# Interface mutations in a minibinder against a Tessaracoccus NADAR protein

The target was a NADAR domain-containing protein from Tessaracoccus.

Target sequence: MVILEPYSVAELRTAFAAGAGLDLLLFHGHVPEHPGQVDNGCLSEHYPAPFESDGELFRTVEHYLAWRKATLFGDTHSAQRVLRAESPTTARAIGRTVRPFNDEVWKSHRFEVAVAANVAKFAADPQLADHLRSTGRAVLVNASPIDRVWGIGLSAEDPAALDPARWPGLNIQGFALMEARRRLLS

Starting binder sequence: MNLNEEERESLKEIGDEVQMIAKELHWLLYGTNKLENFPDYKKEVKPIYKEVVKLWIKIQKDLE

Structure prediction before any mutation:
């Protein structure tokens, strides 16, 4: 199936300005408030939730993103290092070393890659799938002050996080989750 | 800030490294339980993390 980009900051700003009445669900962090319970922390690309895709086992969405970057550019050494990475931050760091690397090519693939990761992750665990479905039609907002690609570049405590016109970040993880949610409902 | 192309590229690379430091500190504070038995160190690391975040934000503004 060809993945269309149904959500973007531009589309969200237009809907928000028109008074569409959209609910924003801000998430940041991946540690559940109560051990063993699933909450909005499961939406994070850093949340430990093993899933299989492409013949490999991934520990987090972040591992998958870094691995797909490495394989896209033929960097098999980095791809193997990502699979062994202890943490999602190590996986991300390895992904920054991928060579050769072309930013425009990666930008054209990264939404599709994030959707694939989240579909596989949430399909692998019924409890996670139920949680994602429970978010209804809410716009999922990755409120990371230090990430302007996967998040909005603002913390959840920042009043500007409630106004898409003020977001410096692309929120690709949030929109990828919404597309994964849509696919799991069908 | 007035940046030539070489300075802009250098500042982008510095920004990337500062961001990775911030993400590692965030992971240390909130992604693991390593600091749970060391509350004094956790209390010391939190403000360091916040200062690194402020620096990253400043770099992003200077690149705009």

All structures and binding effects described here were computed, and none was measured experimentally.

## The centre of helix 1

The first trial combined Lys23→Phe in binder helix 1 with Glu64→Asp at the C-terminus. Lys23 lay against target Ile146 and formed a salt bridge with Asp147, but also pressed on the like-charged Arg92; Glu64 only grazed target Arg148. The pair was predicted to stabilize the complex, and this design became the template, the best so far and the basis for further mutation. Phe23 rested against target His46, Arg92, Ile146 and Asp147, while Asp64 made no steady contact. The ring probably filled this site without charge repulsion, although the two mutations were not separated.

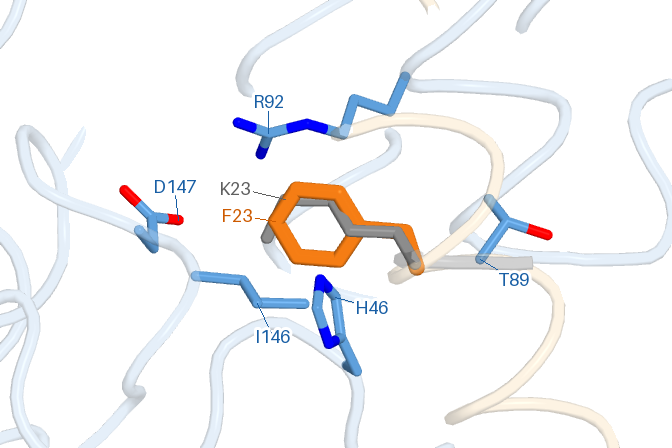
Lys23→Phe is shown beside target His46, Arg92, Ile146 and Asp147, with the old side chain gray, the new one orange and target residues blue. Throughout, dashed lines are the polar contacts of just the one model drawn; a bond that most other predictions lack is treated as absent in the text.

The second trial introduced Gln19→Asp and Glu24→Leu. Gln19 had hydrogen-bonded to target Arg96 and the Ile146 backbone, and Glu24 to target Thr89. Predicted binding was greatly weakened relative to the template. The binder could not be placed reliably, so no new contacts could be assigned. Loss of those hydrogen bonds was a plausible cause, since aspartate is shorter than glutamine and a leucine side chain cannot form any.

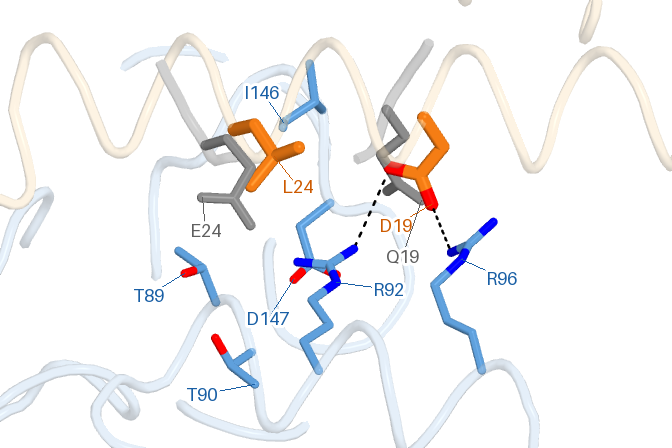
Gln19→Asp and Glu24→Leu are shown with target Thr89, Arg92, Arg96 and Ile146.

The third trial made Phe23→Gly alone, at the position touching target His46, Arg92, Ile146 and Asp147. The result was expected to be a much worse binder. Gly23 scarcely reached target Thr89 and Ile146, and binder Met20, Glu24 and Trp27 each lost contacts. The ring thus appeared both to supply packing and to help seat its neighbours, though glycine may also have loosened the helix.

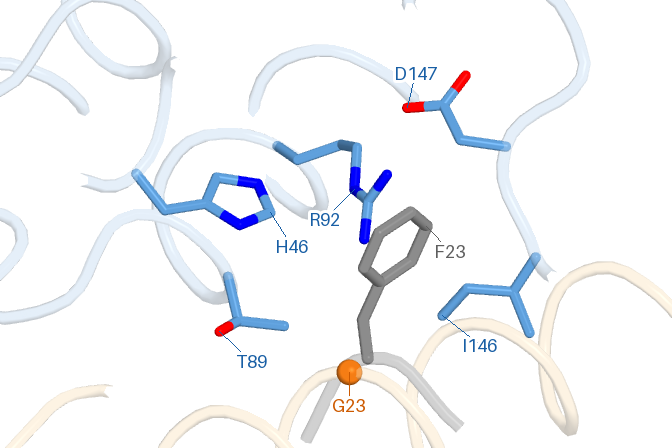
Phe23→Gly is shown among target His46, Thr89, Arg92, Ile146 and Asp147.

## Position 26 and its neighbours on helix 1

In the fourth trial, His26→Glu replaced a residue that only brushed target His28, Gly29 and His30. Computed binding went up, and the mutation entered the template. Glu26 formed a hydrogen bond with target His28, suggesting that a flexible carboxylate suited this histidine-bearing loop better than another imidazole did.

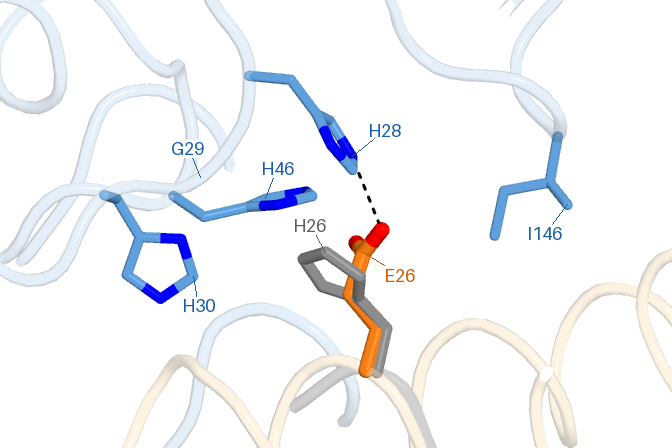
His26→Glu is shown next to target His28, Gly29 and His30.

The fifth trial paired Glu24→Ala with Glu26→Gln, changing the hydrogen-bond partners of target Thr89 and His28, respectively. The predicted effect on affinity was detrimental. Ala24 hardly met target Thr89, and Gln26 lay against target Ile146 instead of bonding to His28. Either lost bond could have been responsible.

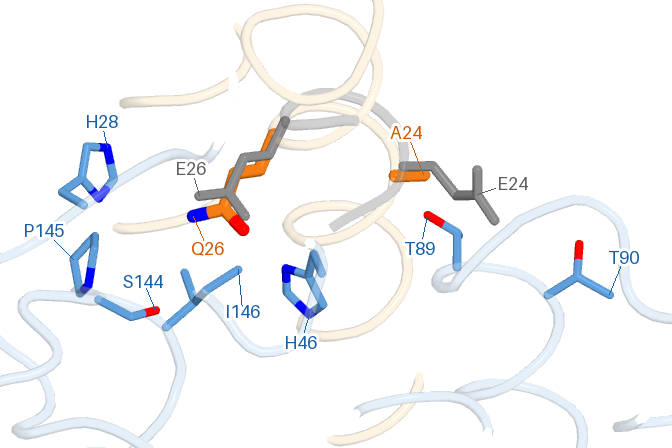
Glu24→Ala and Glu26→Gln are shown with target His28, Thr89 and Ile146.

The sixth trial combined Met20→Phe with Glu26→His. Met20 had lain along target Arg92, Ala93 and Arg96, while Glu26 bonded to target His28. The mutations destabilized the modelled complex. Phe20 kept only target Ala93, and His26 made glancing contact with target His28 and His30. Because the change at position 26 undid an earlier gain, any cost of the bulkier Phe20 remained uncertain.

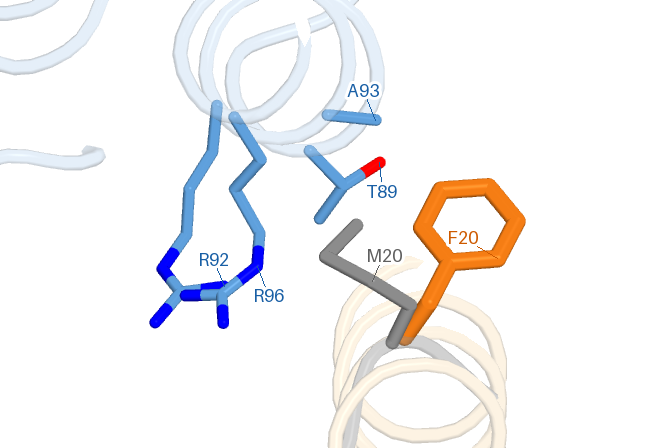
Met20→Phe is shown against target Arg92, Ala93 and Arg96.

## The end of helix 2

The seventh trial introduced Ile57→Met and Gln60→Tyr. Ile57 had lightly touched target Pro145, and Gln60 rested on target Arg148. Binding was predicted to be much weaker than that of the template. Met57 had no persistent target contact, while Tyr60 still met Arg148. These small contact changes did not explain so large a loss.

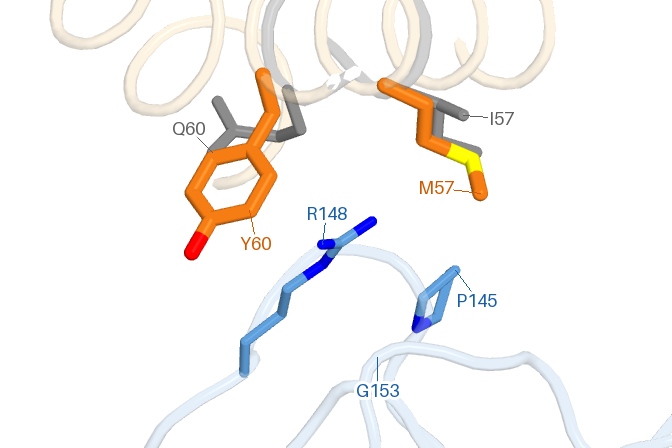
Ile57→Met and Gln60→Tyr are shown near target Pro145, Arg148 and Gly153.

## The face of helix 1 opposite the target helix

The eighth trial combined Gln19→Met with Phe23→Gly. Gln19 had bonded to the backbone of target Ile146, and Phe23 occupied the adjoining site by target His46, Arg92 and Asp147. This was predicted to be a far worse binder. Met19 lay against target Arg92 and Ile146 without the hydrogen bond, and the Gly23 backbone bonded to target Thr89. These contacts apparently could not replace the ring; since Gly23 was already damaging alone, the effect of Met19 was unresolved.

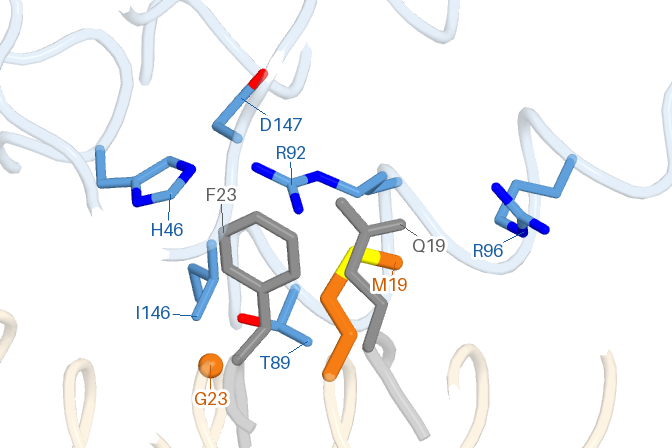
Gln19→Met and Phe23→Gly are shown with target His46, Thr89, Arg92 and Ile146.

The ninth trial made Met20→Glu and Trp27→His. Met20 had contacted target Arg92, Ala93 and Arg96, while Trp27 covered target His30, Ser87, Pro88 and Thr89. Computed binding stayed about level, and the template was retained. Glu20 formed a salt bridge with target Arg96, His27 kept target Pro88 and Thr89, and binder Tyr30 gained a backbone-to-backbone hydrogen bond with target His30. The new polar contacts may have offset the reduced packing.

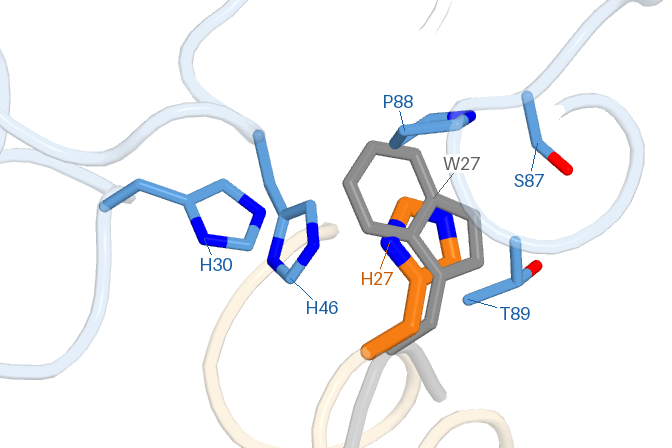
Trp27→His is shown beside target His30, Ser87, Pro88 and Thr89.

The tenth trial changed the same residues, with the same initial contacts, through Met20→Lys and Trp27→Asn. The expected effect on affinity was strongly detrimental. Lys20 touched only target Ala93, and Asn27 merely skimmed target His30. A positive charge near target Arg92 and Arg96 was probably unfavourable, as was withdrawal from Pro88 and Thr89, but their shares could not be distinguished.

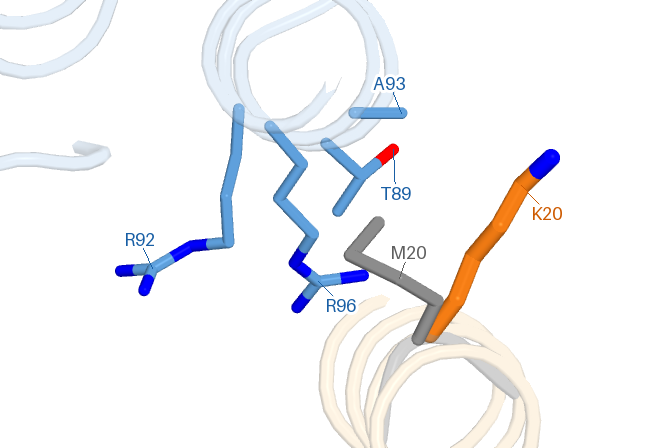
Met20→Lys is shown near target Arg92, Ala93 and Arg96.

The eleventh trial made Trp27→Leu alone, replacing the ring that spanned target His30 and Ser87 to Thr89. The stability of the modelled complex was essentially unchanged, and the mutation was not kept. Leu27 retained only target Thr89, but binder Met20 now also reached that residue, and binder Tyr30 again bonded to the target His30 backbone. Such adjustments may have compensated for the smaller side chain.

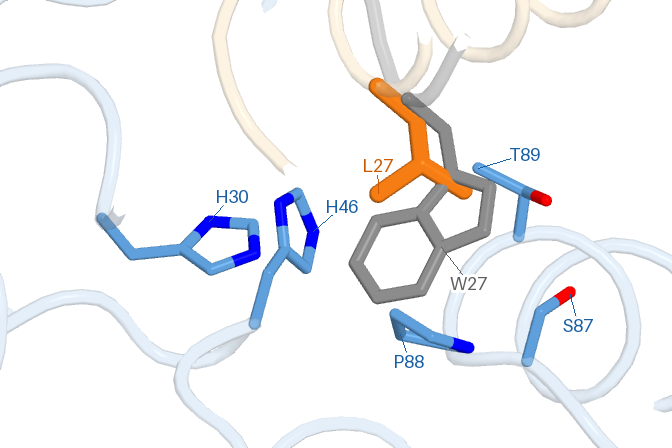
Trp27→Leu is shown with target His30, Ser87, Pro88 and Thr89.

The twelfth trial joined Met20→Gln with Trp56→Tyr in helix 2. Met20 had lain along target Arg92, Ala93 and Arg96, and Trp56 against target Ile146 and Arg148. Predicted binding improved relative to the template, and both mutations were carried forward. Gln20 hydrogen-bonded to target Arg92 and the Thr89 backbone while still touching Ala93; Tyr56 kept only target Ile146. Binder Gln19 and Glu26 also gained hydrogen bonds, to target Arg92 and His30 respectively. This polar network was a likely source of the gain, although a contribution from Tyr56 could not be excluded.

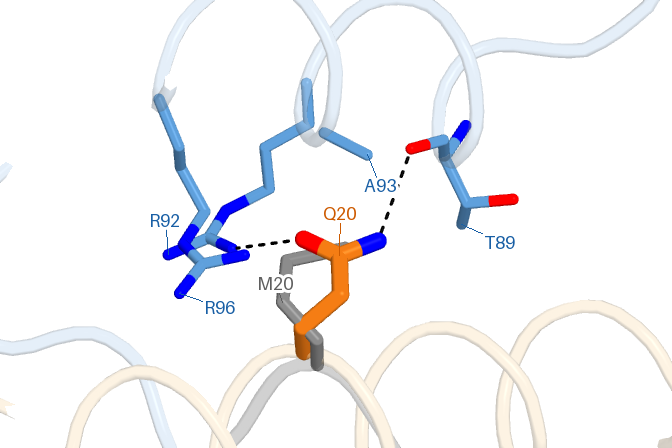
Met20→Gln is shown against target Thr89, Arg92, Ala93 and Arg96.

## The rim at target Arg96 and Thr89

The thirteenth trial introduced Glu17→Asp in helix 1 and Asn37→Gly in a binder loop. Glu17 had just reached target Arg96, and Asn37 had no stable target contact. The change was predicted to be roughly neutral and was not adopted. Asp17 formed a salt bridge with target Arg96, while Gly37 stayed out of the interface. An ion pair at the rim may have added little because water competes for both charges.

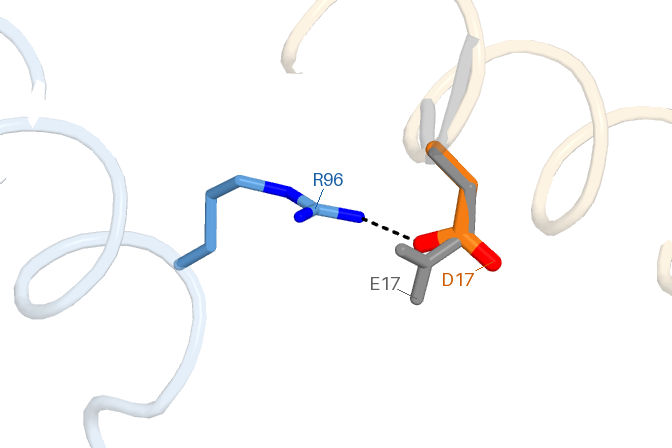
Glu17→Asp is shown with target Arg96.

The fourteenth trial combined Glu24→Ser with Trp27→Leu. Glu24 had hydrogen-bonded to target Thr89, and Trp27 by now covered target His30, His46, Ser87, Pro88 and Thr89. Computed binding fell sharply. Ser24 scarcely reached target Thr89, Leu27 met only target Pro88, and binder Glu26 lost its hold on target His30. The earlier tolerance of Leu27 pointed towards Ser24, or towards both positions releasing Thr89 together, though the template had changed in between.

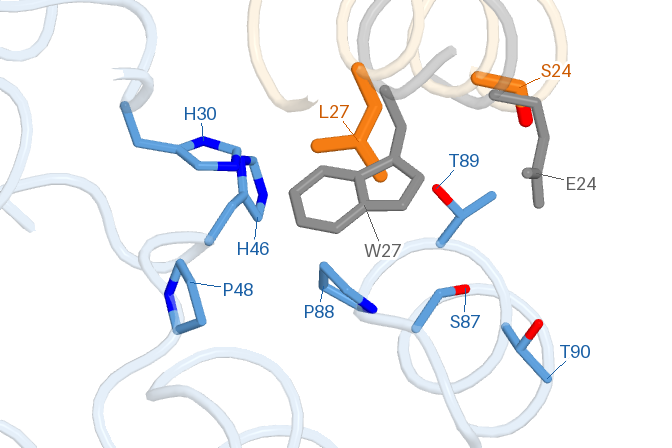
Glu24→Ser and Trp27→Leu are shown beside target His30, Pro88 and Thr89.

The fifteenth trial made Glu24→Asp, shortening the side chain that lay against and bonded to target Thr89. Little effect on affinity was expected, and the template was retained. Asp24 gave up the packing but preserved the hydrogen bond, suggesting that this bond mattered more than side-chain length.

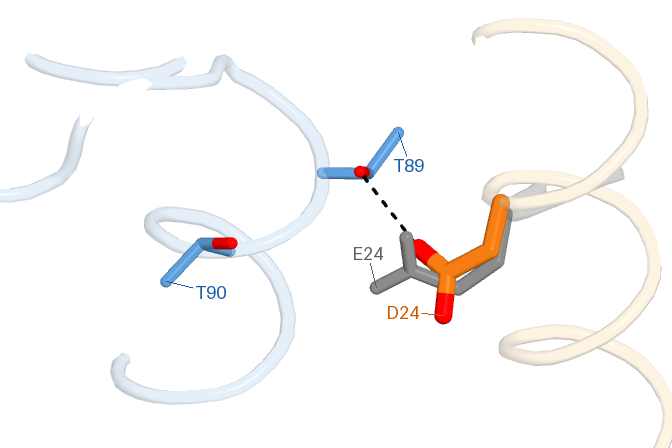
Glu24→Asp is shown next to target Thr89 and Thr90.

## The interface as a whole

The best design came from the twelfth trial and carried Met20→Gln, Lys23→Phe, His26→Glu, Trp56→Tyr and Glu64→Asp. It was predicted to bind far better than the starting design, with a confidently modelled interface.

Final binder sequence: MNLNEEERESLKEIGDEVQQIAFELEWLLYGTNKLENFPDYKKEVKPIYKEVVKLYIKIQKDLD

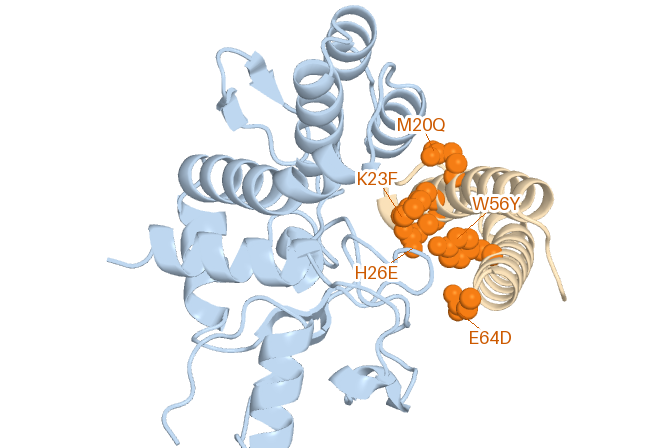
The whole final complex is shown with the target pale blue, the binder pale orange and the side chains that differ from the start as orange spheres.

The predictions favoured an aromatic ring at binder position 23, set against target His46, Arg92, Ile146 and Asp147 and surrounded by hydrogen-bonding side chains. These were glutamines at 19 and 20 for target Arg92 and nearby backbone, glutamate or aspartate at 24 for target Thr89, and glutamate at 26 for the target His28–His30 loop. Position 27 appeared to need enough bulk to reach target Thr89: tryptophan covered the most surface, although histidine and leucine were each tolerated in one setting. Binder Ala22, Val53 and Tyr56 completed the packing around target Ile146, while binder Gln60 and, in the final model, a salt bridge from Asp64 engaged target Arg148; none of these was tested alone.

The clearest thing to avoid was glycine at 23. Aspartate at 19, lysine at 20, leucine, alanine or serine at 24, asparagine at 27, and Met57 with Tyr60 also occurred in designs predicted to bind less well, but only as parts of double mutations, so their individual costs remained uncertain.